A tryptophan, with a second one right beside it, marks the start of a greasy stretch of helix on a bacterial FkbM methyltransferase domain-containing protein. That protein was the target for a 64-residue minibinder, altered one mutant at a time. All structures and binding changes described here were predicted by computer, not measured.

Target: MADDKFYAQFGEDKILYDIFKNMQHGICVEVGGYDGVTGSNTYFFEKLGWQCLVIEPMPEYCKKIRAVRNCDVAEIAASDTKGEVVFHVAEGVETLSTIEEDTKHFERINKEGGTGINKIQVKTDLLTNILLERGIDRVDFLTLDVEWHELRALKGLSLDRIQIRLLIVEDASFGRDRGVKNFLKDHSYVRFKRTGCNDWYTKKDDPLVTWWSVIATEVPIFLYVVKQKIKPFVPRWLKRS

Starting binder: MSEYLEELKNDPALLKAFKEYFKFVVKKSKSPKAAKYAKIDFSGLSAEELVKLFKDYYDDYYSD

Predicted structure:
């Protein structure tokens, strides 16, 4: 049966399916595609007949995605600038803390005898441009998992030109970095759910948002952040309680 | 009674965290509507009282 498997890291596609199950054909965008299957928020919806776009800068991953997916694939990094950058790719791309982004305009990086870290040249563009050149100005959900570059990608997205109902953004800081939250709040998006490390945002007047869904999300995040700031160093202020 | 209210009633640490969160967002708010909440002592409030108060704050803050 076509609906027997969900792919998302923390069940996000199942939750999205419950939200959108009365919609026969939607539009979804996945920024950060990896292999196109593992942890995919959009593959389930592609199999339902939705229009999907996967945005993935790494040529090797784009090749894997195109081998198994039938959706559009943009081989490009979503950024706040259009251009080219150099990615430093360590063995096992999932450990992206060793990846550096270099904004120099580039020759192909073809260094031999290096540190075991490969450098590749990657195109960048604004999400707005990537979407509009494909005729997309309305998105039912967009997921963003680009390894600490989520805010930069969002700065390239004009939320007054592209209508997006749901944004799901990875936060590897688990709330310690408030940049994405503050940016989206300035555009009337509120965080109303967290699944694992993924934060869910929608317009503040969306039926999915209730005052208790907001506090049921925000309070545990706040508590986690407070505990992390004091956890490795138990200060003397505990003696005053 | 919402499911969240029942969690607050049965989890004192969660209730305390909610009070601290509420103080934090009121303190950080630039809205003149938030000022009336900055004077409130949350320490004696029940879960029911806190939830009602937060709903009033939410309506003031998120109503545009």
């Amino acid at each position: 049966m076509a609906d027997d498997k969900f792919y998302a890291q923390f069940g996000e596609d199942k939750i999205l399916y419950d939200i959108f199950k009365n919609m026969q054909h939607g539009i979804c965008v996945e920024v950060g595609g990896y292999d196109g299957v593992t942890g995919s928020n959009t593959y389930f919806f592609e199999k339902l007949g939705w229009q999907c776009l996967v945005i993935e800068p790494m040529p090797e991953y784009c090749k894997k995605i195109r081998a198994v997916r039938n959706c559009d694939v943009a081989e490009i990094a979503a950024s706040d600038t259009k251009g080219e950058v150099v990615f430093h790719v360590a063995e096992g791309v999932e450990t992206l803390s060793t990846i550096e982004e270099d904004t120099k305009h580039f020759e192909r990086i073809n260094k031999e005898g290096g540190t075991g870290i490969n450098k590749i040249q990657v195109k960048t563009d604004l999400l707005t441009n990537i979407l509009l050149e494909r005729g997309i100005d309305r998105v039912d959900f967009l997921t963003l998992d680009v390894e600490w570059h989520e805010l930069r990608a969002l700065k390239g997205l004009s939320l007054d030109r592209i209508q997006i109902r749901l944004l799901i953004v990875e936060d590897a800081s688990f709330g310690r970095d408030r940049g994405v939250k503050n940016f989206l709040k300035d555009h009337s998006y509120v965080r109303f759910k967290r699944t694992g490390c993924n934060d869910w945002y929608t317009k503040k007047d969306d039926p999915l948002v209730t005052w208790w869904s907001v506090i049921a999300t925000e309070v545990p995040i706040f508590l986690y952040v407070v505990k992390q700031k004091i956890k490795p160093f138990v200060p003397r202020w505990l003696k005053r309680s | 009674m919402s499911e969240y209210l029942e969690e607050l009633k049965n989890d004192p640490a969660l209730l305390k965290a909610f009070k601290e969160y509420f103080k934090f967002v009121v303190k950080k708010s630039k809205s003149p509507k938030a000022a009336k909440y900055a004077k409130i002592d949350f320490s004696g409030l029940s879960a029911e009282e806190l939830v009602k108060l937060f709903k009033d704050y939410y309506d003031d803050y998120y109503s545009d």

Below, residues numbered up to 64 are the binder's, and higher numbers are the target's. The binder began with helices 1, 2 and 4 against the target helix that carries W211, I215, V219 and F222. Each mutant was built on the incumbent, the best design so far, and compared with it.

A17->L enlarged a helix 2 alanine that rested against L223. In this variant, predicted recognition of the target was poorer. No reliable pose emerged, but the spot may have had room only for a small side chain.

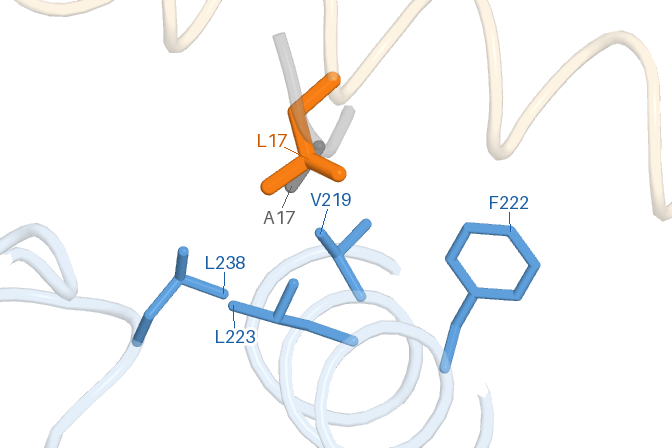
A17->L near V219, F222, L223 and L238, with the old side chain gray, the new one orange and target residues blue. Each close-up shows one of several predicted models, with close polar atoms joined by dashes; the text counts only contacts that most of the models share.

Y21->L replaced a helix 2 tyrosine lying across E218, V219 and F222. It yielded a far looser binder in the prediction, with no dependable placement. Leucine is hydrophobic too, so the loss probably reflected the reach and flat face of the ring.

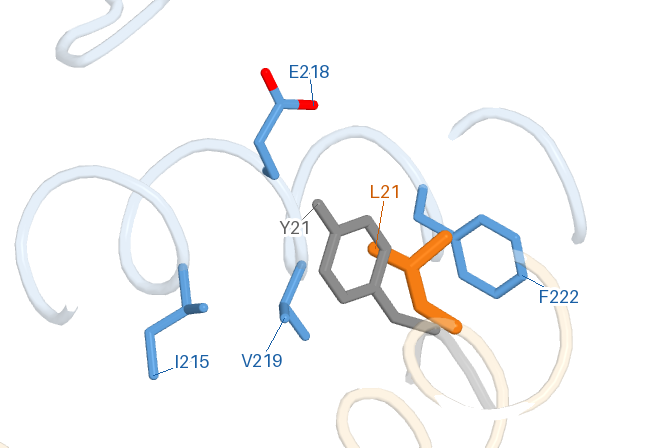
Y21->L laid onto the incumbent's pose, with I215, E218, V219 and F222.

Y4->P changed a helix 1 tyrosine that touched I215 and A216. The substitution likely favored complex formation, and it was kept. P4 sat against W211 and W212 instead, while Y21 gained I215, F24 gained V226 and F18 lost V219. Proline is tolerated in the first turn of a helix, and its ring may have nestled well against the tryptophans.

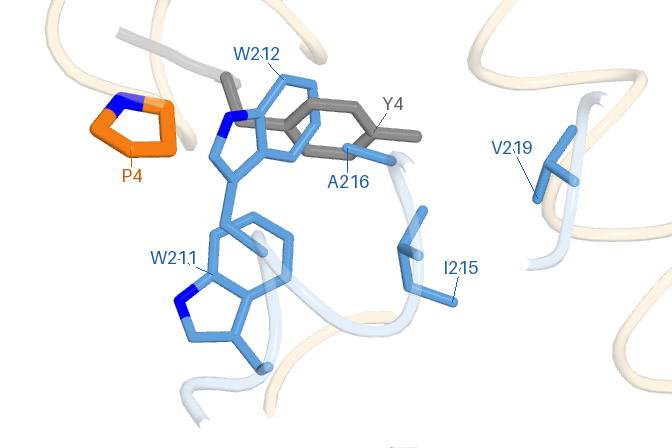
Y4->P with W211, W212, I215, A216 and V219.

F18->K/F54->L took out two rings, one on helix 2 touching I215 and one on helix 4 touching W211, V214 and I215. The binder was expected to bind far worse, and it could not be placed with confidence. A charge beside I215 and a smaller side chain at 54 were both plausible causes.

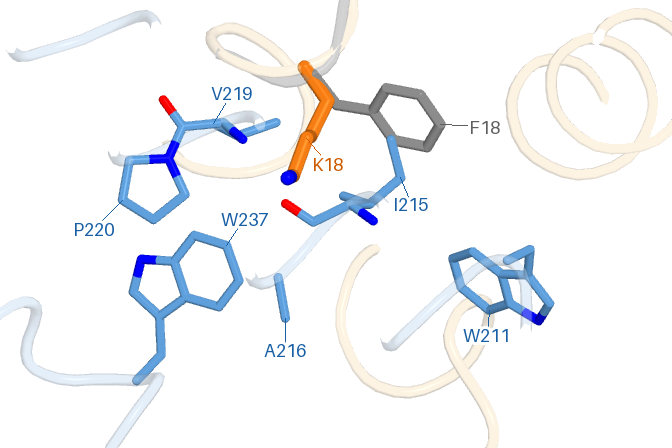
F18->K laid onto the incumbent's pose, with W211, I215, V219 and P220.

L14->E put an acid in place of a helix 2 leucine that leaned on W212. Predicted binding held steady, and the incumbent stayed. E14 lay against F233 and P235 and hydrogen-bonded to the backbone of R236. E3 picked up both tryptophans, including a hydrogen bond to W211, while Y21 lost I215. The gains and losses apparently cancelled.

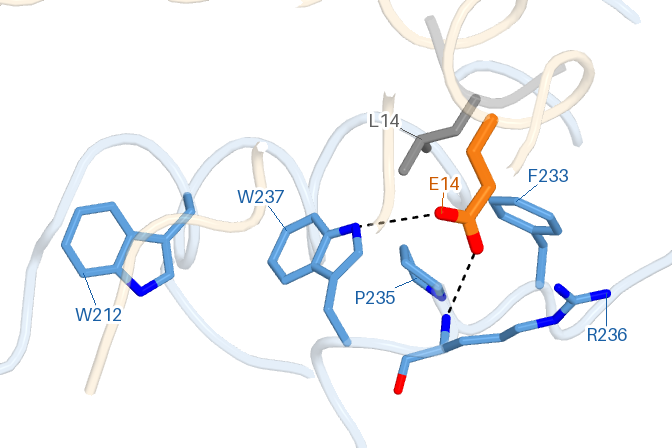
L14->E with W212, F233, P235, R236 and W237.

L8->K/A17->L altered a helix 1 leucine touching W211 and the alanine beside L223. Modelled recognition was far poorer, with no trustworthy pose. A17->L had already hurt on its own, and a charge next to W211 may have added to the damage, although L8->K was never tried alone.

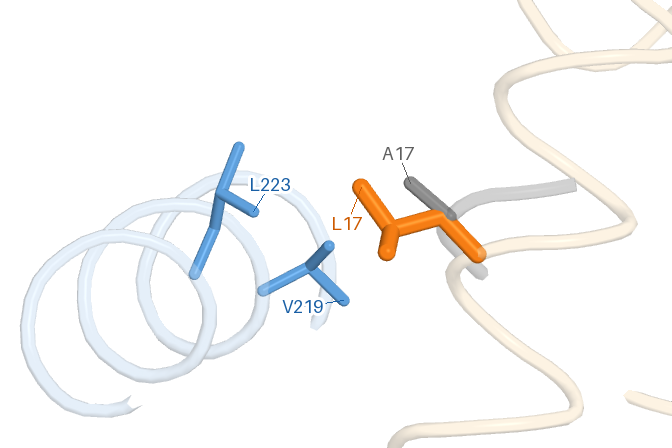
A17->L with V219 and L223.

Y21->N/Y62->Q swapped two tyrosines for amides. Y21 had spanned I215, E218, V219 and F222. Y62, on helix 4, had touched K185, V190 and K204, with a backbone hydrogen bond to K204. The pair yielded a much looser predicted binder with no settled pose. Given the earlier leucine result, losing the ring at 21 could have been enough.

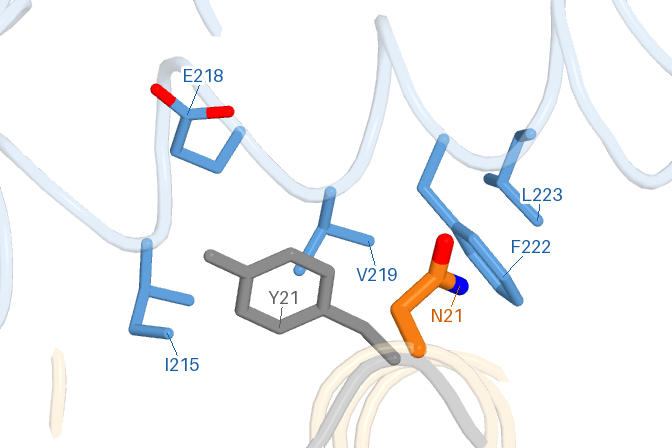
Y21->N laid onto the incumbent's pose, with I215, E218, V219 and F222.

Y58->F removed the hydroxyl from a helix 4 tyrosine, which at this stage touched V209. It was predicted to favor the complex and joined the incumbent. F58 contacted V190, V209 and V214. Valine side chains offer a hydroxyl no partner, so a plain ring probably settled among them more easily.

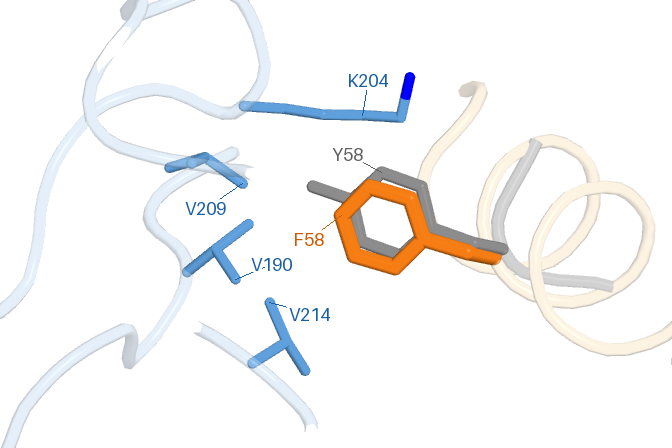
Y58->F with V190, K204, V209 and V214.

L14->E/F18->V changed two helix 2 residues, a leucine now only grazing W212 and V219 and the phenylalanine on I215. This binder was expected to bind worse. E14 lay against W237, and V18 still reached I215. Since L14->E had been neutral in an earlier incumbent, suspicion fell on the smaller side chain at 18, which may have covered less of the target.

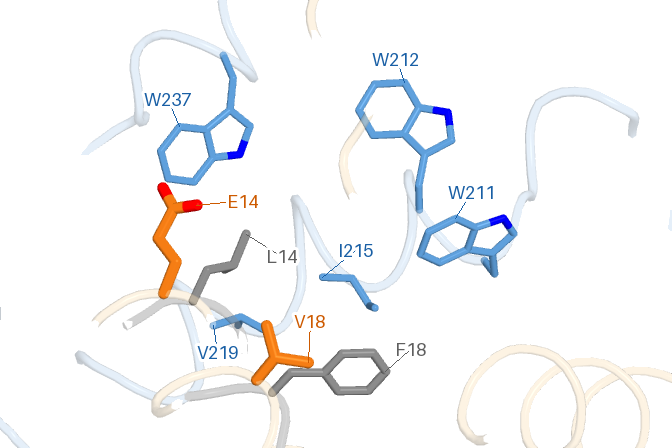
L14->E/F18->V with W212, I215, V219 and W237.

F58->A/D59->T trimmed the ring among the three valines and changed its neighbor, which had no lasting target contact. Computed binding deteriorated sharply, and no convincing pose remained. Emptying the space among the valines was the likelier cause, though the two substitutions were not separated.

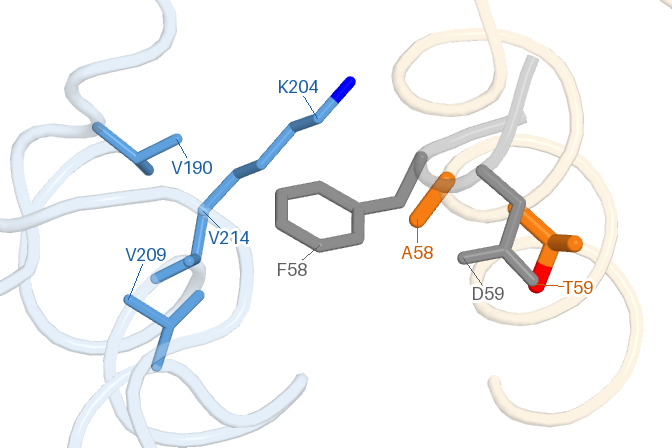
F58->A/D59->T with V190, K204, V209 and V214.

E7->I/Y62->K replaced a helix 1 glutamate that only brushed W212 and the tyrosine against K185, V190 and K204. Predicted recognition was better, and both were carried forward. I7 packed against W212, and K62 hydrogen-bonded to the backbone of V209. L14 and F18 gained V219, Y61 traded K185 for V190, and F24 lost V226. Isoleucine should suit a tryptophan face, and lysine can reach a backbone carbonyl, so either could have helped.

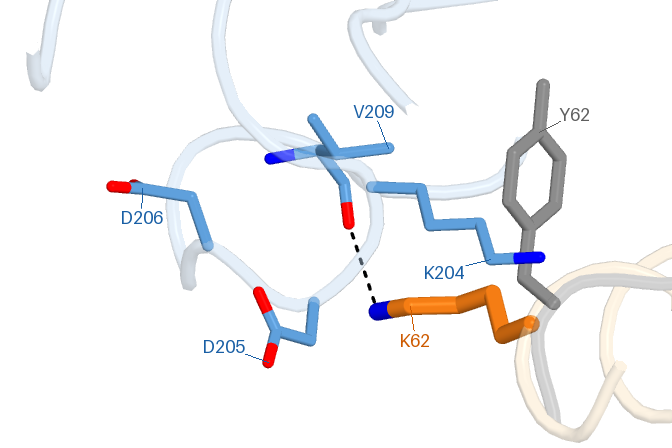
Y62->K with the old binder laid onto the new pose, showing K204, D205, D206 and V209.

E20->L made a helix 2 residue that lay on F222 hydrophobic. It yielded a binder modelled as about equivalent to the incumbent, and was not kept. L20 made only glancing contact with F222, so its greasier side chain probably buried little extra surface.

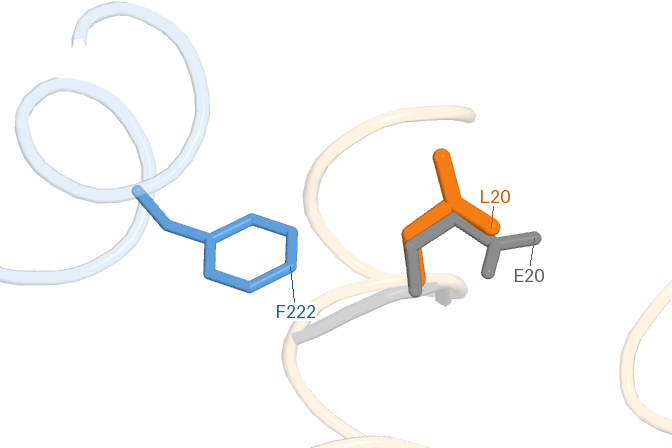
E20->L with F222.

K55->Y put a ring in place of a helix 4 lysine lying along W211. The substitution likely disfavored complex formation, and strongly. Y55 hardly reached W211, while L14 lost V219 and E20 lost F222. A flexible lysine can drape its carbon chain over a tryptophan and bring its charge near the ring, which a stiffer tyrosine perhaps could not replace.

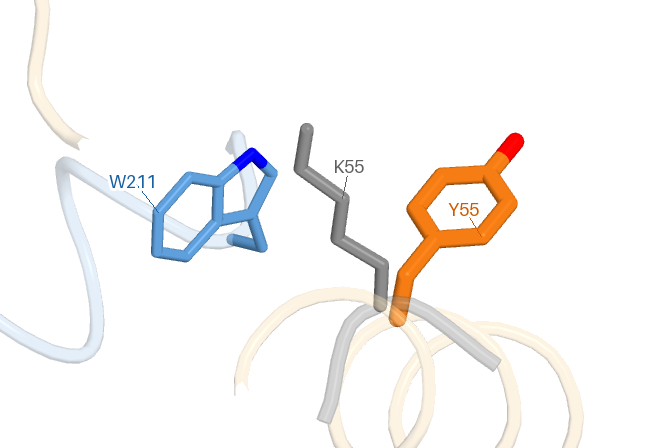
K55->Y with W211.

L14->E/F54->K placed charges at the leucine touching V219 and the phenylalanine touching W211 and I215. The binder was expected to bind far worse and had no reliable pose. Glutamate at 14 had once been tolerated, so a lysine pushed into the hydrophobic center was the stronger suspect.

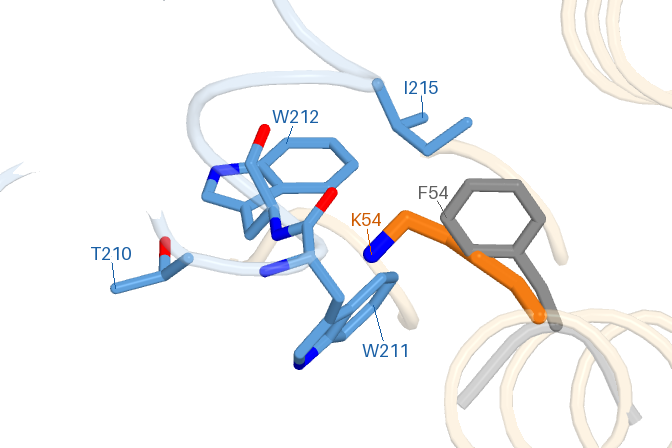
F54->K laid onto the incumbent's pose, with T210, W211, W212 and I215.

V51->A/F54->K changed two helix 4 residues that both touched W211, with F54 also on I215. Predicted binding deteriorated steeply, again without a credible pose. Every mutant lacking a ring at 54 had fared badly, which suggested the ring mattered, though each also carried a second substitution.

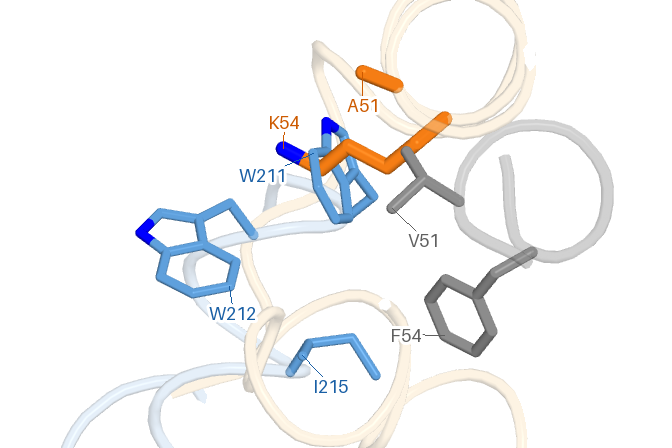
V51->A/F54->K laid onto the incumbent's pose, with W211, W212 and I215.

L14->F/F54->Y enlarged the leucine on V219 and added a hydroxyl to the ring on W211 and I215. Modelled recognition was better, and this mutant became the incumbent. F14 spread across W212, I215, V219 and P220, while Y54 kept the same partners as F54. The wider coverage at 14 was the likelier source of the gain, but neither substitution was tested alone.

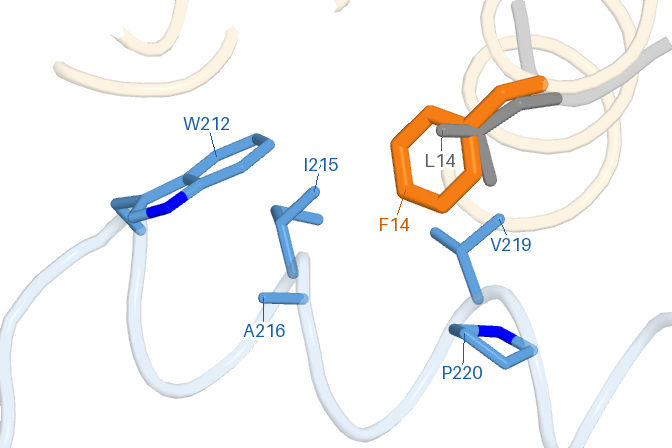
L14->F with W212, I215, A216, V219 and P220.

That design was the best overall, carrying Y4->P/E7->I/L14->F/F54->Y/Y58->F/Y62->K. It was predicted to bind far better than the starting binder, and its interface was modelled with confidence.

Final binder: MSEPLEILKNDPAFLKAFKEYFKFVVKKSKSPKAAKYAKIDFSGLSAEELVKLYKDYFDDYKSD

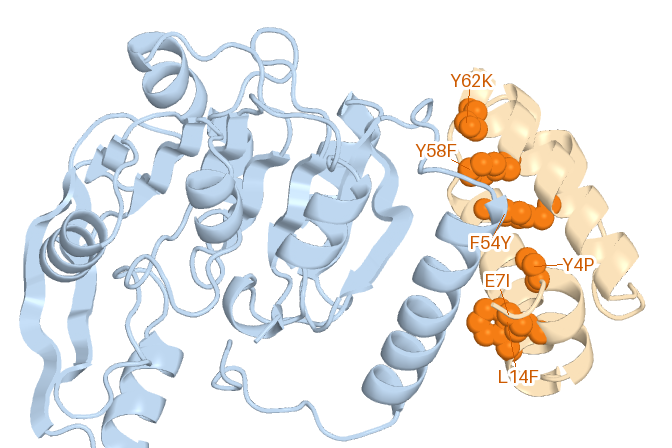
The whole final complex, with the target pale blue, the binder pale orange and side chains that differ from the start as orange spheres.

The predictions favored a binder that covered the target's helix from W211 to F222 with mostly nonpolar side chains, many of them aromatic. Around the two tryptophans, the best design used proline at 4, isoleucine at 7, valine at 51 and lysine at 55. Along I215 and V219 it used rings at 14, 18 and 21, with another at 54 bridging W211 and I215. Phenylalanine beat tyrosine at 58, among the target's valines, and F24 and Y61 covered the ends of the site at R178 and K204. Positions 20 and 62 were more forgiving, and 14 accepted a glutamate in one setting.

The predictions argued most directly against leucine at 17, losing the ring at 21 and tyrosine at 55. From paired substitutions, and so less certainly, they also argued against shrinking the rings at 18, 54 or 58, or placing lysine at 8, 18 or 54.